Biochemist: The target is a bacterial WGR domain-containing protein, possibly just one domain of it, and the binder is a nanobody, numbered sequentially along its chain.

Target sequence: MEENDEERRALIHKFYQIYRPLQKRRSLRYHMHFDVYGNNLIEIWEYEGEKKGRCICKAKEETEIACYQRAIELLESYSGKETVRHEKRAG

Starting nanobody: QVQLVESGGGLVQAGGSLRLSCAASGITVSRNTMGWYRQAPGKERELVAGILPTTGSAYYADSVKGRFTISRDNAKNTVYLQMNSLKPEDTAVYYCAASDSYSSRRRYWGQGTQVTVSS

What is the site like?

Structural biologist: It is mostly helical and rich in glutamate. The nanobody's CDR2 lies against target K14, Q69, I72, E73 and E76. Its framework, CDR2 and CDR3 converge on target E7, and CDR3 also reaches target E62. All structures and binding effects here are computed, not measured, and may be mistaken.

Biochemist: What do the nanobody substitutions T33I and Y59L do in the first round?

Structural biologist: Predicted affinity falls. Y59 in CDR2 hydrogen-bonds to target E7 and Q69 and rests against E7 and L11, while T33 in CDR1 only grazes Q69. The variant cannot be placed reliably. Leucine lacks tyrosine's ring and hydroxyl, a plausible cost, but either substitution could be responsible. The starting design remains the template, the best so far on which each round builds.

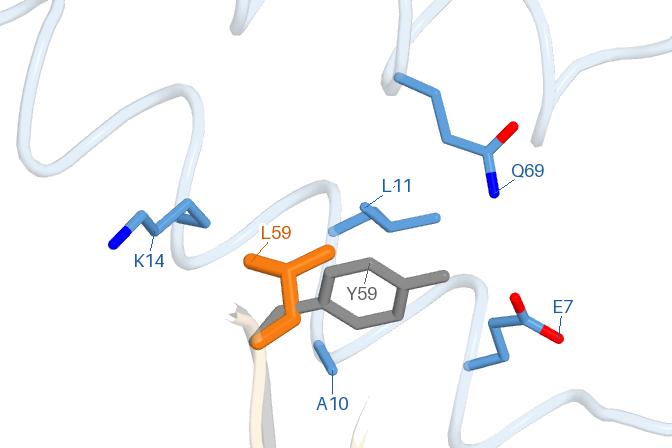
Y59L near target E7, L11 and Q69, with the old side chain gray, the new one orange and target residues blue. Only one of the repeated predictions is pictured each time, with dashes for its possible hydrogen bonds; the text goes by what most predictions agree on, which may be fewer bonds.

Biochemist: What about R107S in CDR3?

Structural biologist: It is expected to hurt. R107 forms a salt bridge with target E7, which short, neutral serine cannot reproduce. That may matter in this template, though the variant's placement is too uncertain to tell.

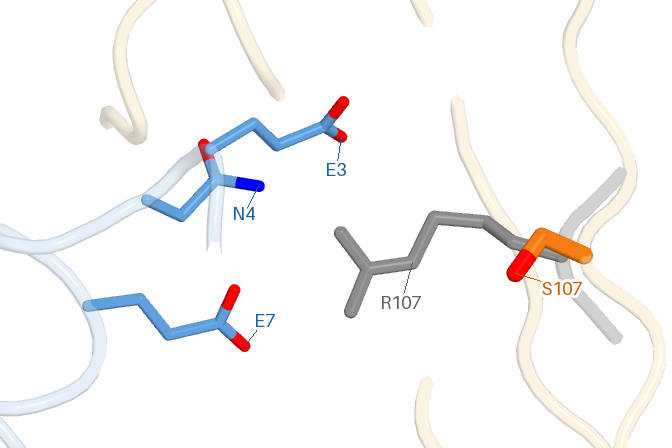
R107S beside target E3, N4 and E7.

Biochemist: And R107L?

Structural biologist: Predicted affinity decreases again, with no dependable pose. Hydrophobic bulk apparently does not compensate for the charge pairing with target E7, so the template keeps R107.

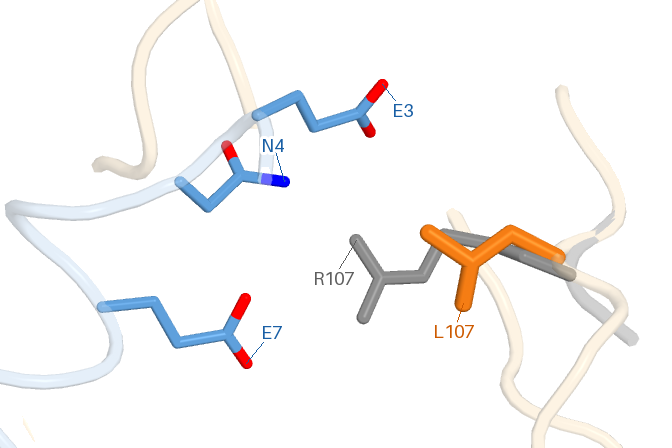
R107L beside target E3, N4 and E7.

Biochemist: How do T54R, Y102S and S103N fare together?

Structural biologist: Predicted affinity rises, and this becomes the template. In CDR2, T54's backbone hydrogen bond to target E73 gives way to a faint contact from arginine. In CDR3, positions 102 and 103 lose their marginal contacts with target E61 and E62. The nanobody shifts, and its Y37 packs against target E7 in place of its Y59. These contacts do not readily explain the gain, and no single substitution can be credited.

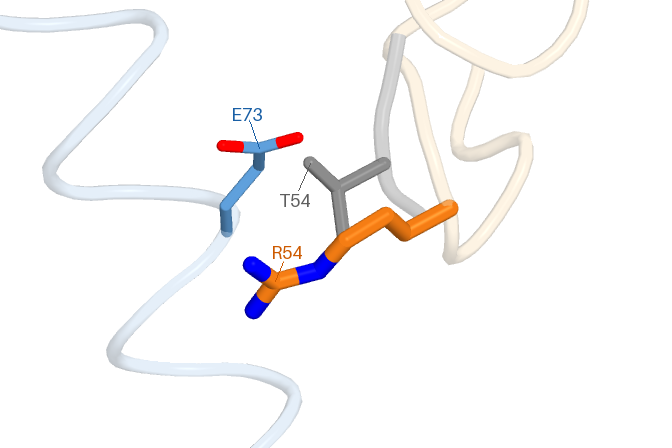
T54R next to target E73.

Biochemist: What does T33V do?

Structural biologist: It is predicted to boost binding and is carried forward. Valine swaps threonine's hydroxyl for a methyl and settles against target Q69, which threonine only brushes. The likely benefit is snugger packing at nearly the same size.

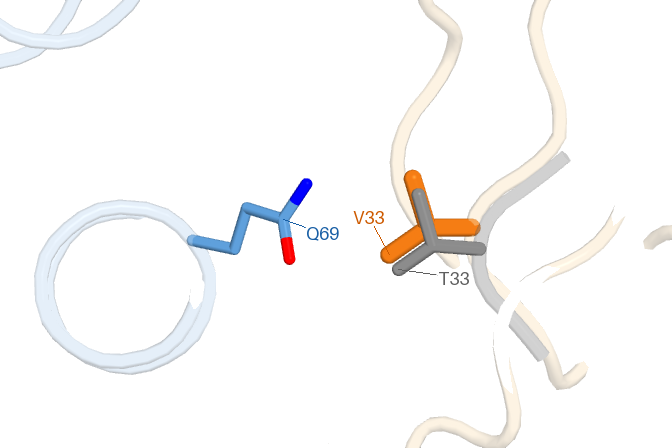
T33V next to target Q69.

Biochemist: And R105A in CDR3?

Structural biologist: Predicted affinity is about unchanged, so the template keeps R105. Arginine packs against target E62 and forms a salt bridge with it, whereas alanine just skims E62 and T63. Elsewhere, nanobody D62 gains a backbone hydrogen bond to target E6. Either that compensates, or the bridge is worth little.

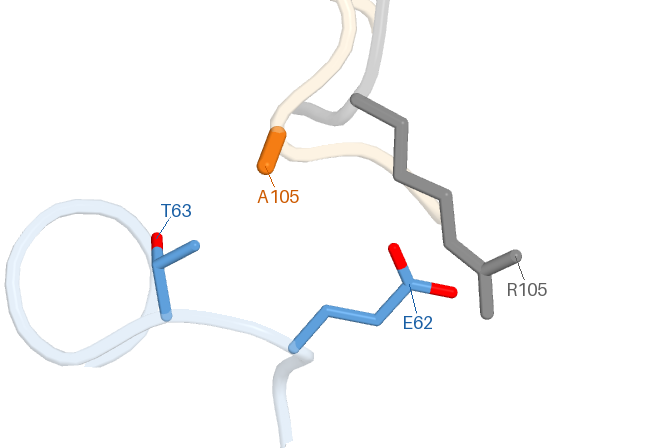
R105A near target E62 and T63.

Biochemist: What happens with V29F in CDR1?

Structural biologist: Predicted affinity increases, and F29 joins the template. Neither side chain has a lasting contact with the target. However, nanobody L52 and T55 gain packing against target E73, and R54 gains a backbone hydrogen bond to it. The effect seems indirect, perhaps through the larger ring helping to seat CDR2.

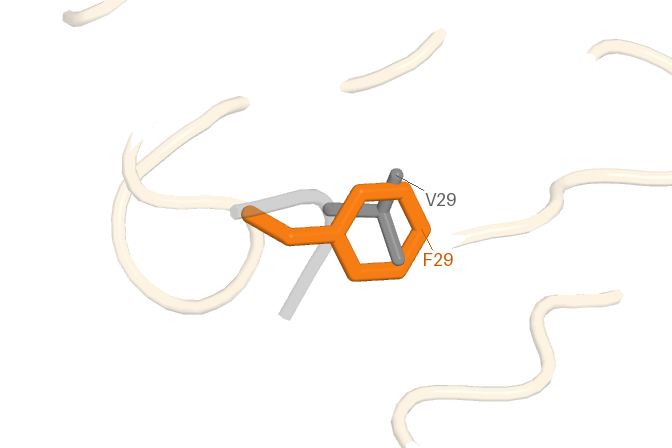
V29F, with no target residue close enough to be drawn.

Biochemist: This round combines R54Y, R105E and R107S. What is the result?

Structural biologist: Predicted affinity falls sharply, and no reliable pose emerges. In the template, R54 lies against target R70, despite their like charges, and holds E73 through packing, a salt bridge and its backbone bond. R105 rests on target E62 and T63, and R107 pairs with E7. Removing three positive charges and adding a negative one probably suits this acidic surface poorly. None of the substitutions is kept.

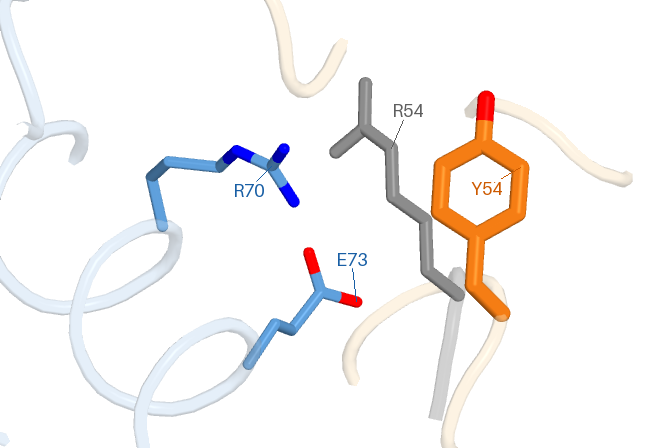
R54Y beside target R70 and E73.

Biochemist: What about L52V, S102G and R107F?

Structural biologist: They are predicted to diminish binding greatly, so the template stands. L52 in CDR2 nestles against target Q69, I72 and E73, S102 grazes target E61, and R107 bridges to target E7. Shorter reach at 52, a looser CDR3 or the lost charge could each contribute, but there is no trustworthy pose to inspect.

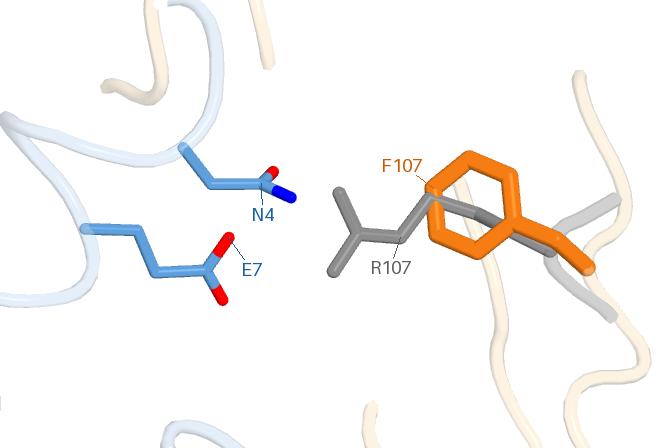
R107F near target N4 and E7.

Biochemist: How does S57R in CDR2 fare?

Structural biologist: It is expected to hurt badly and is dropped. S57 hydrogen-bonds to both target K14 and E76. The variant's placement is unresolved, but arginine is probably too large for serine's spot between them, however attractive E76 might be.

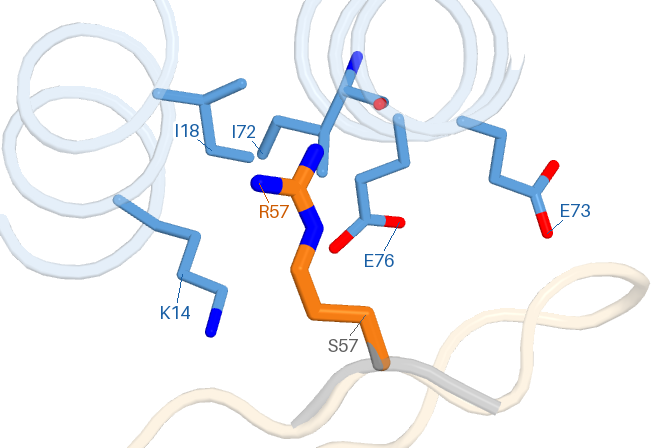
S57R among target K14, I72, E73 and E76.

Biochemist: And L52I?

Structural biologist: Predicted affinity decreases, so leucine stays. Isoleucine still touches target Q69, I72 and E73, but its nanobody neighbors suffer: R54 loses its backbone bond to E73, T55 its packing there, and S57 its bond to target K14. Branching next to the backbone may nudge the loop out of position.

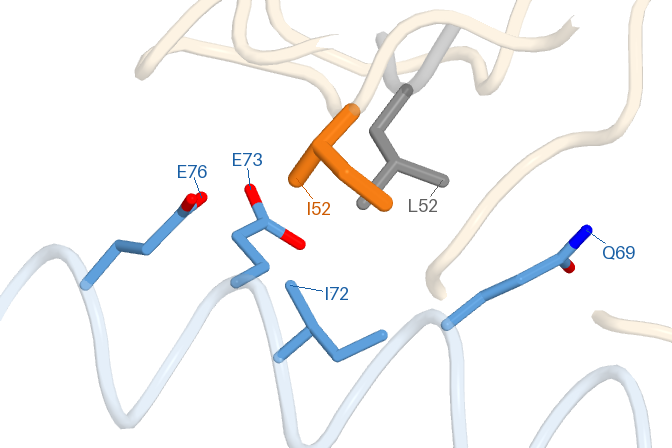
L52I against target Q69, I72 and E73.

Biochemist: What do L52V and R54G do together?

Structural biologist: Predicted affinity falls steeply, and neither is kept. No convincing pose appears. Valine shortens the side chain lying against target Q69, I72 and E73, while glycine removes R54's packing and salt bridge with E73 and adds flexibility. Either could unseat CDR2.

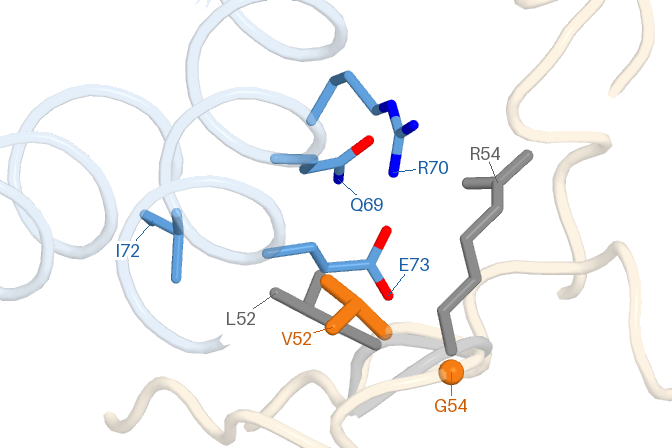
L52V and R54G near target Q69, R70, I72 and E73.

Biochemist: What about T55V in the same loop?

Structural biologist: It is predicted to diminish binding, so T55 stays. Threonine packs against target E73 and E76, with a backbone hydrogen bond to the former and another hydrogen bond to the latter. Valine retains only the E76 packing. Nanobody S57 gains contacts with E76, and Y59 with target A10, but L52 and R54 lose contacts with E73, and S57 its bond to K14. The hydroxyl seems to help align the loop.

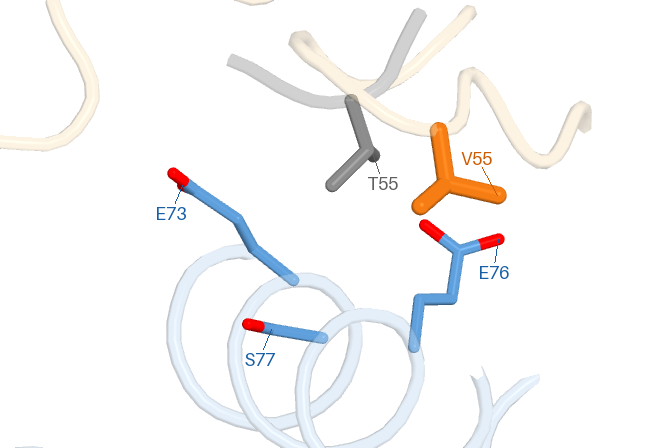
T55V beside target E73, E76 and S77.

Biochemist: How do R105K and R107P fare?

Structural biologist: They are expected to help, and both enter the template. Lysine rests on target E62 and T63 as arginine does. Proline gives up the salt bridge to target E7 and makes no stable contact, and nanobody K65 loses a hydrogen bond to target H13. The contacts therefore do not explain the gain. Proline might favorably stiffen CDR3, but its effect is not separated from lysine's. The bridge is evidently dispensable in this setting.

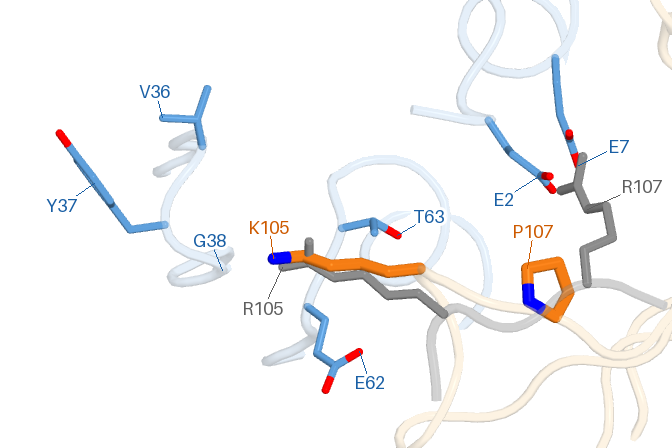
R105K and R107P with target E7, E62 and T63.

Biochemist: And A58E with K105D?

Structural biologist: Predicted affinity decreases greatly, and the template is unchanged. A58 in CDR2 makes a backbone hydrogen bond to target K14, and K105 lies against target E62 and T63. The variant has no dependable pose. Aspartate may be repelled by E62, or glutamate may disturb the close approach to K14.

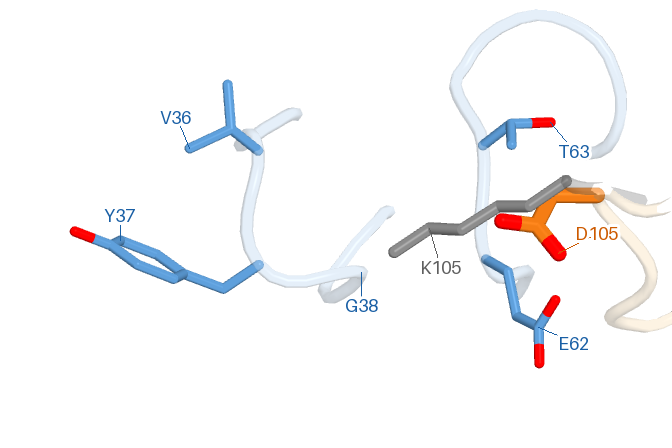
K105D near target Y37, E62 and T63.

Biochemist: What does S57N do?

Structural biologist: It is expected to hurt severely and is discarded. Asparagine can hydrogen-bond, yet no reliable pose shows it taking over serine's links to target K14 and E76. Together with S57R, this suggests that small size matters here.

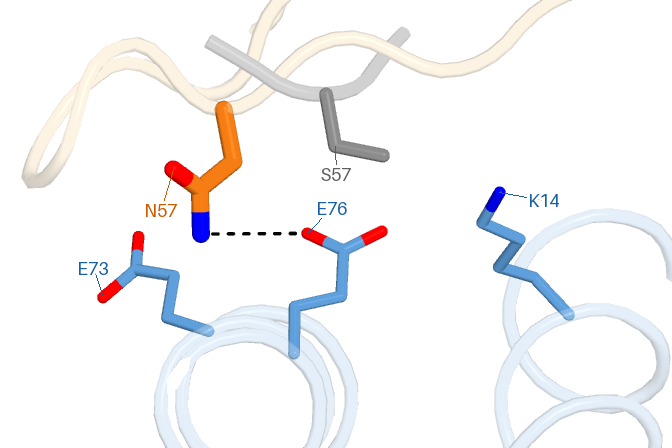
S57N beside target K14, E73 and E76.

Biochemist: And L52V on its own?

Structural biologist: Predicted affinity falls sharply, with the placement uncertain, so L52 stays. Valine branches near the backbone like isoleucine and is also shorter, so it probably cannot match leucine's fit against target Q69, I72 and E73. This could account for both earlier losses involving L52V, without clearing the accompanying substitutions.

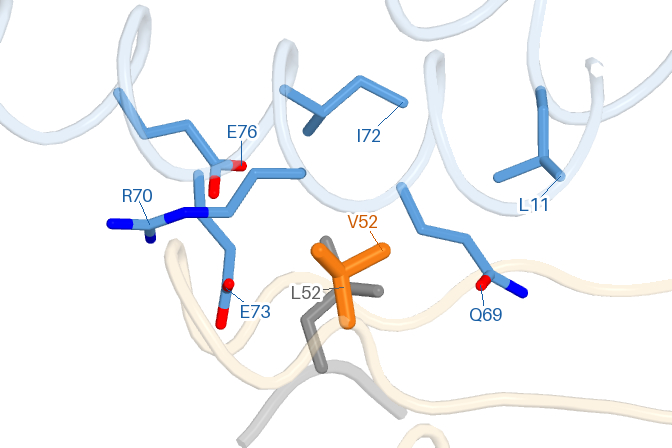
L52V facing target Q69, I72 and E73.

Biochemist: What happens with V33F, Y59W and S102N?

Structural biologist: They are predicted to diminish binding greatly, and none is kept. V33 sits against target Q69, Y59 bonds to target E7 and Q69 while leaning on E7 and L11, and S102 just brushes target E62. The larger rings may crowd Q69, and tryptophan lacks tyrosine's hydroxyl. With no credible pose and several substitutions at once, the cause stays open.

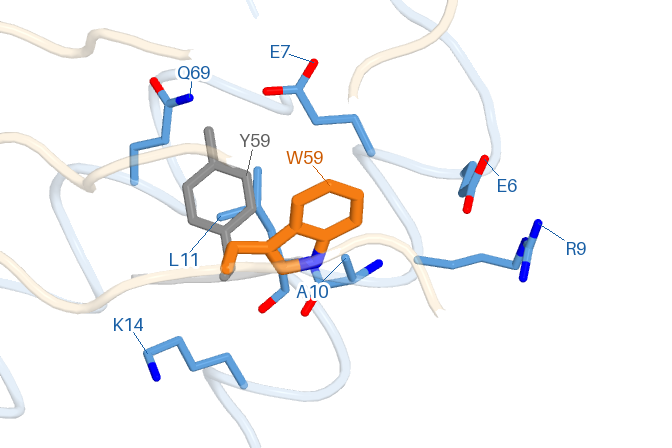
Y59W among target E7, A10, L11 and Q69.

Biochemist: Which design is best overall?

Structural biologist: The template carrying V29F, T33V, T54R, Y102S, S103N, R105K and R107P. Its predicted affinity is far above the starting design's, and its interface is modelled with confidence.

Final nanobody: QVQLVESGGGLVQAGGSLRLSCAASGITFSRNVMGWYRQAPGKERELVAGILPRTGSAYYADSVKGRFTISRDNAKNTVYLQMNSLKPEDTAVYYCAASDSSNSKRPYWGQGTQVTVSS

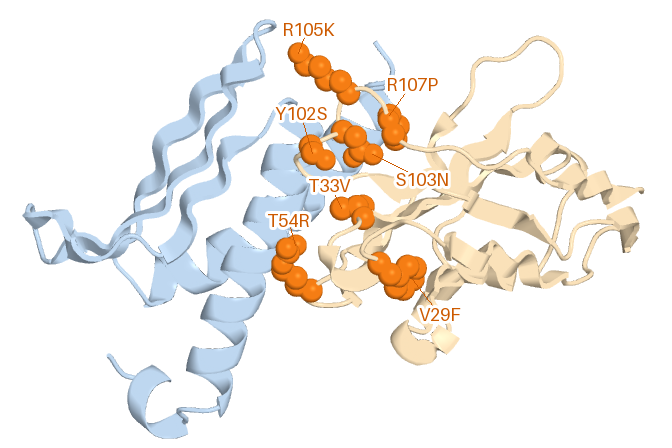
The whole final complex, with the target pale blue, the nanobody pale orange and side chains that differ from the start as orange spheres.

Biochemist: So what does this target want from a binder?

Structural biologist: The predictions favor a closely fitted CDR2. That means leucine at 52 against target Q69, I72 and E73, threonine at 55 bonding to E76, and a small serine at 57 between K14 and E76. Nanobody R54 pairs with target E73, and Y59 links target E7 and Q69, though neither position is varied alone. Framework Y37 and L47 also hold target E7. In CDR1, the predictions favor compact valine at 33 and, apparently indirectly, phenylalanine at 29.

CDR3's salt bridges look more negotiable: alanine is tolerated at 105, and K105 with P107 is favored, although serine or leucine at 107 is not. The predictions argue against isoleucine or valine at 52, losing the hydroxyl at 55 and enlarging 57. Acidic residues at 105 and replacements for Y59 also look risky, though that evidence comes only from combined substitutions.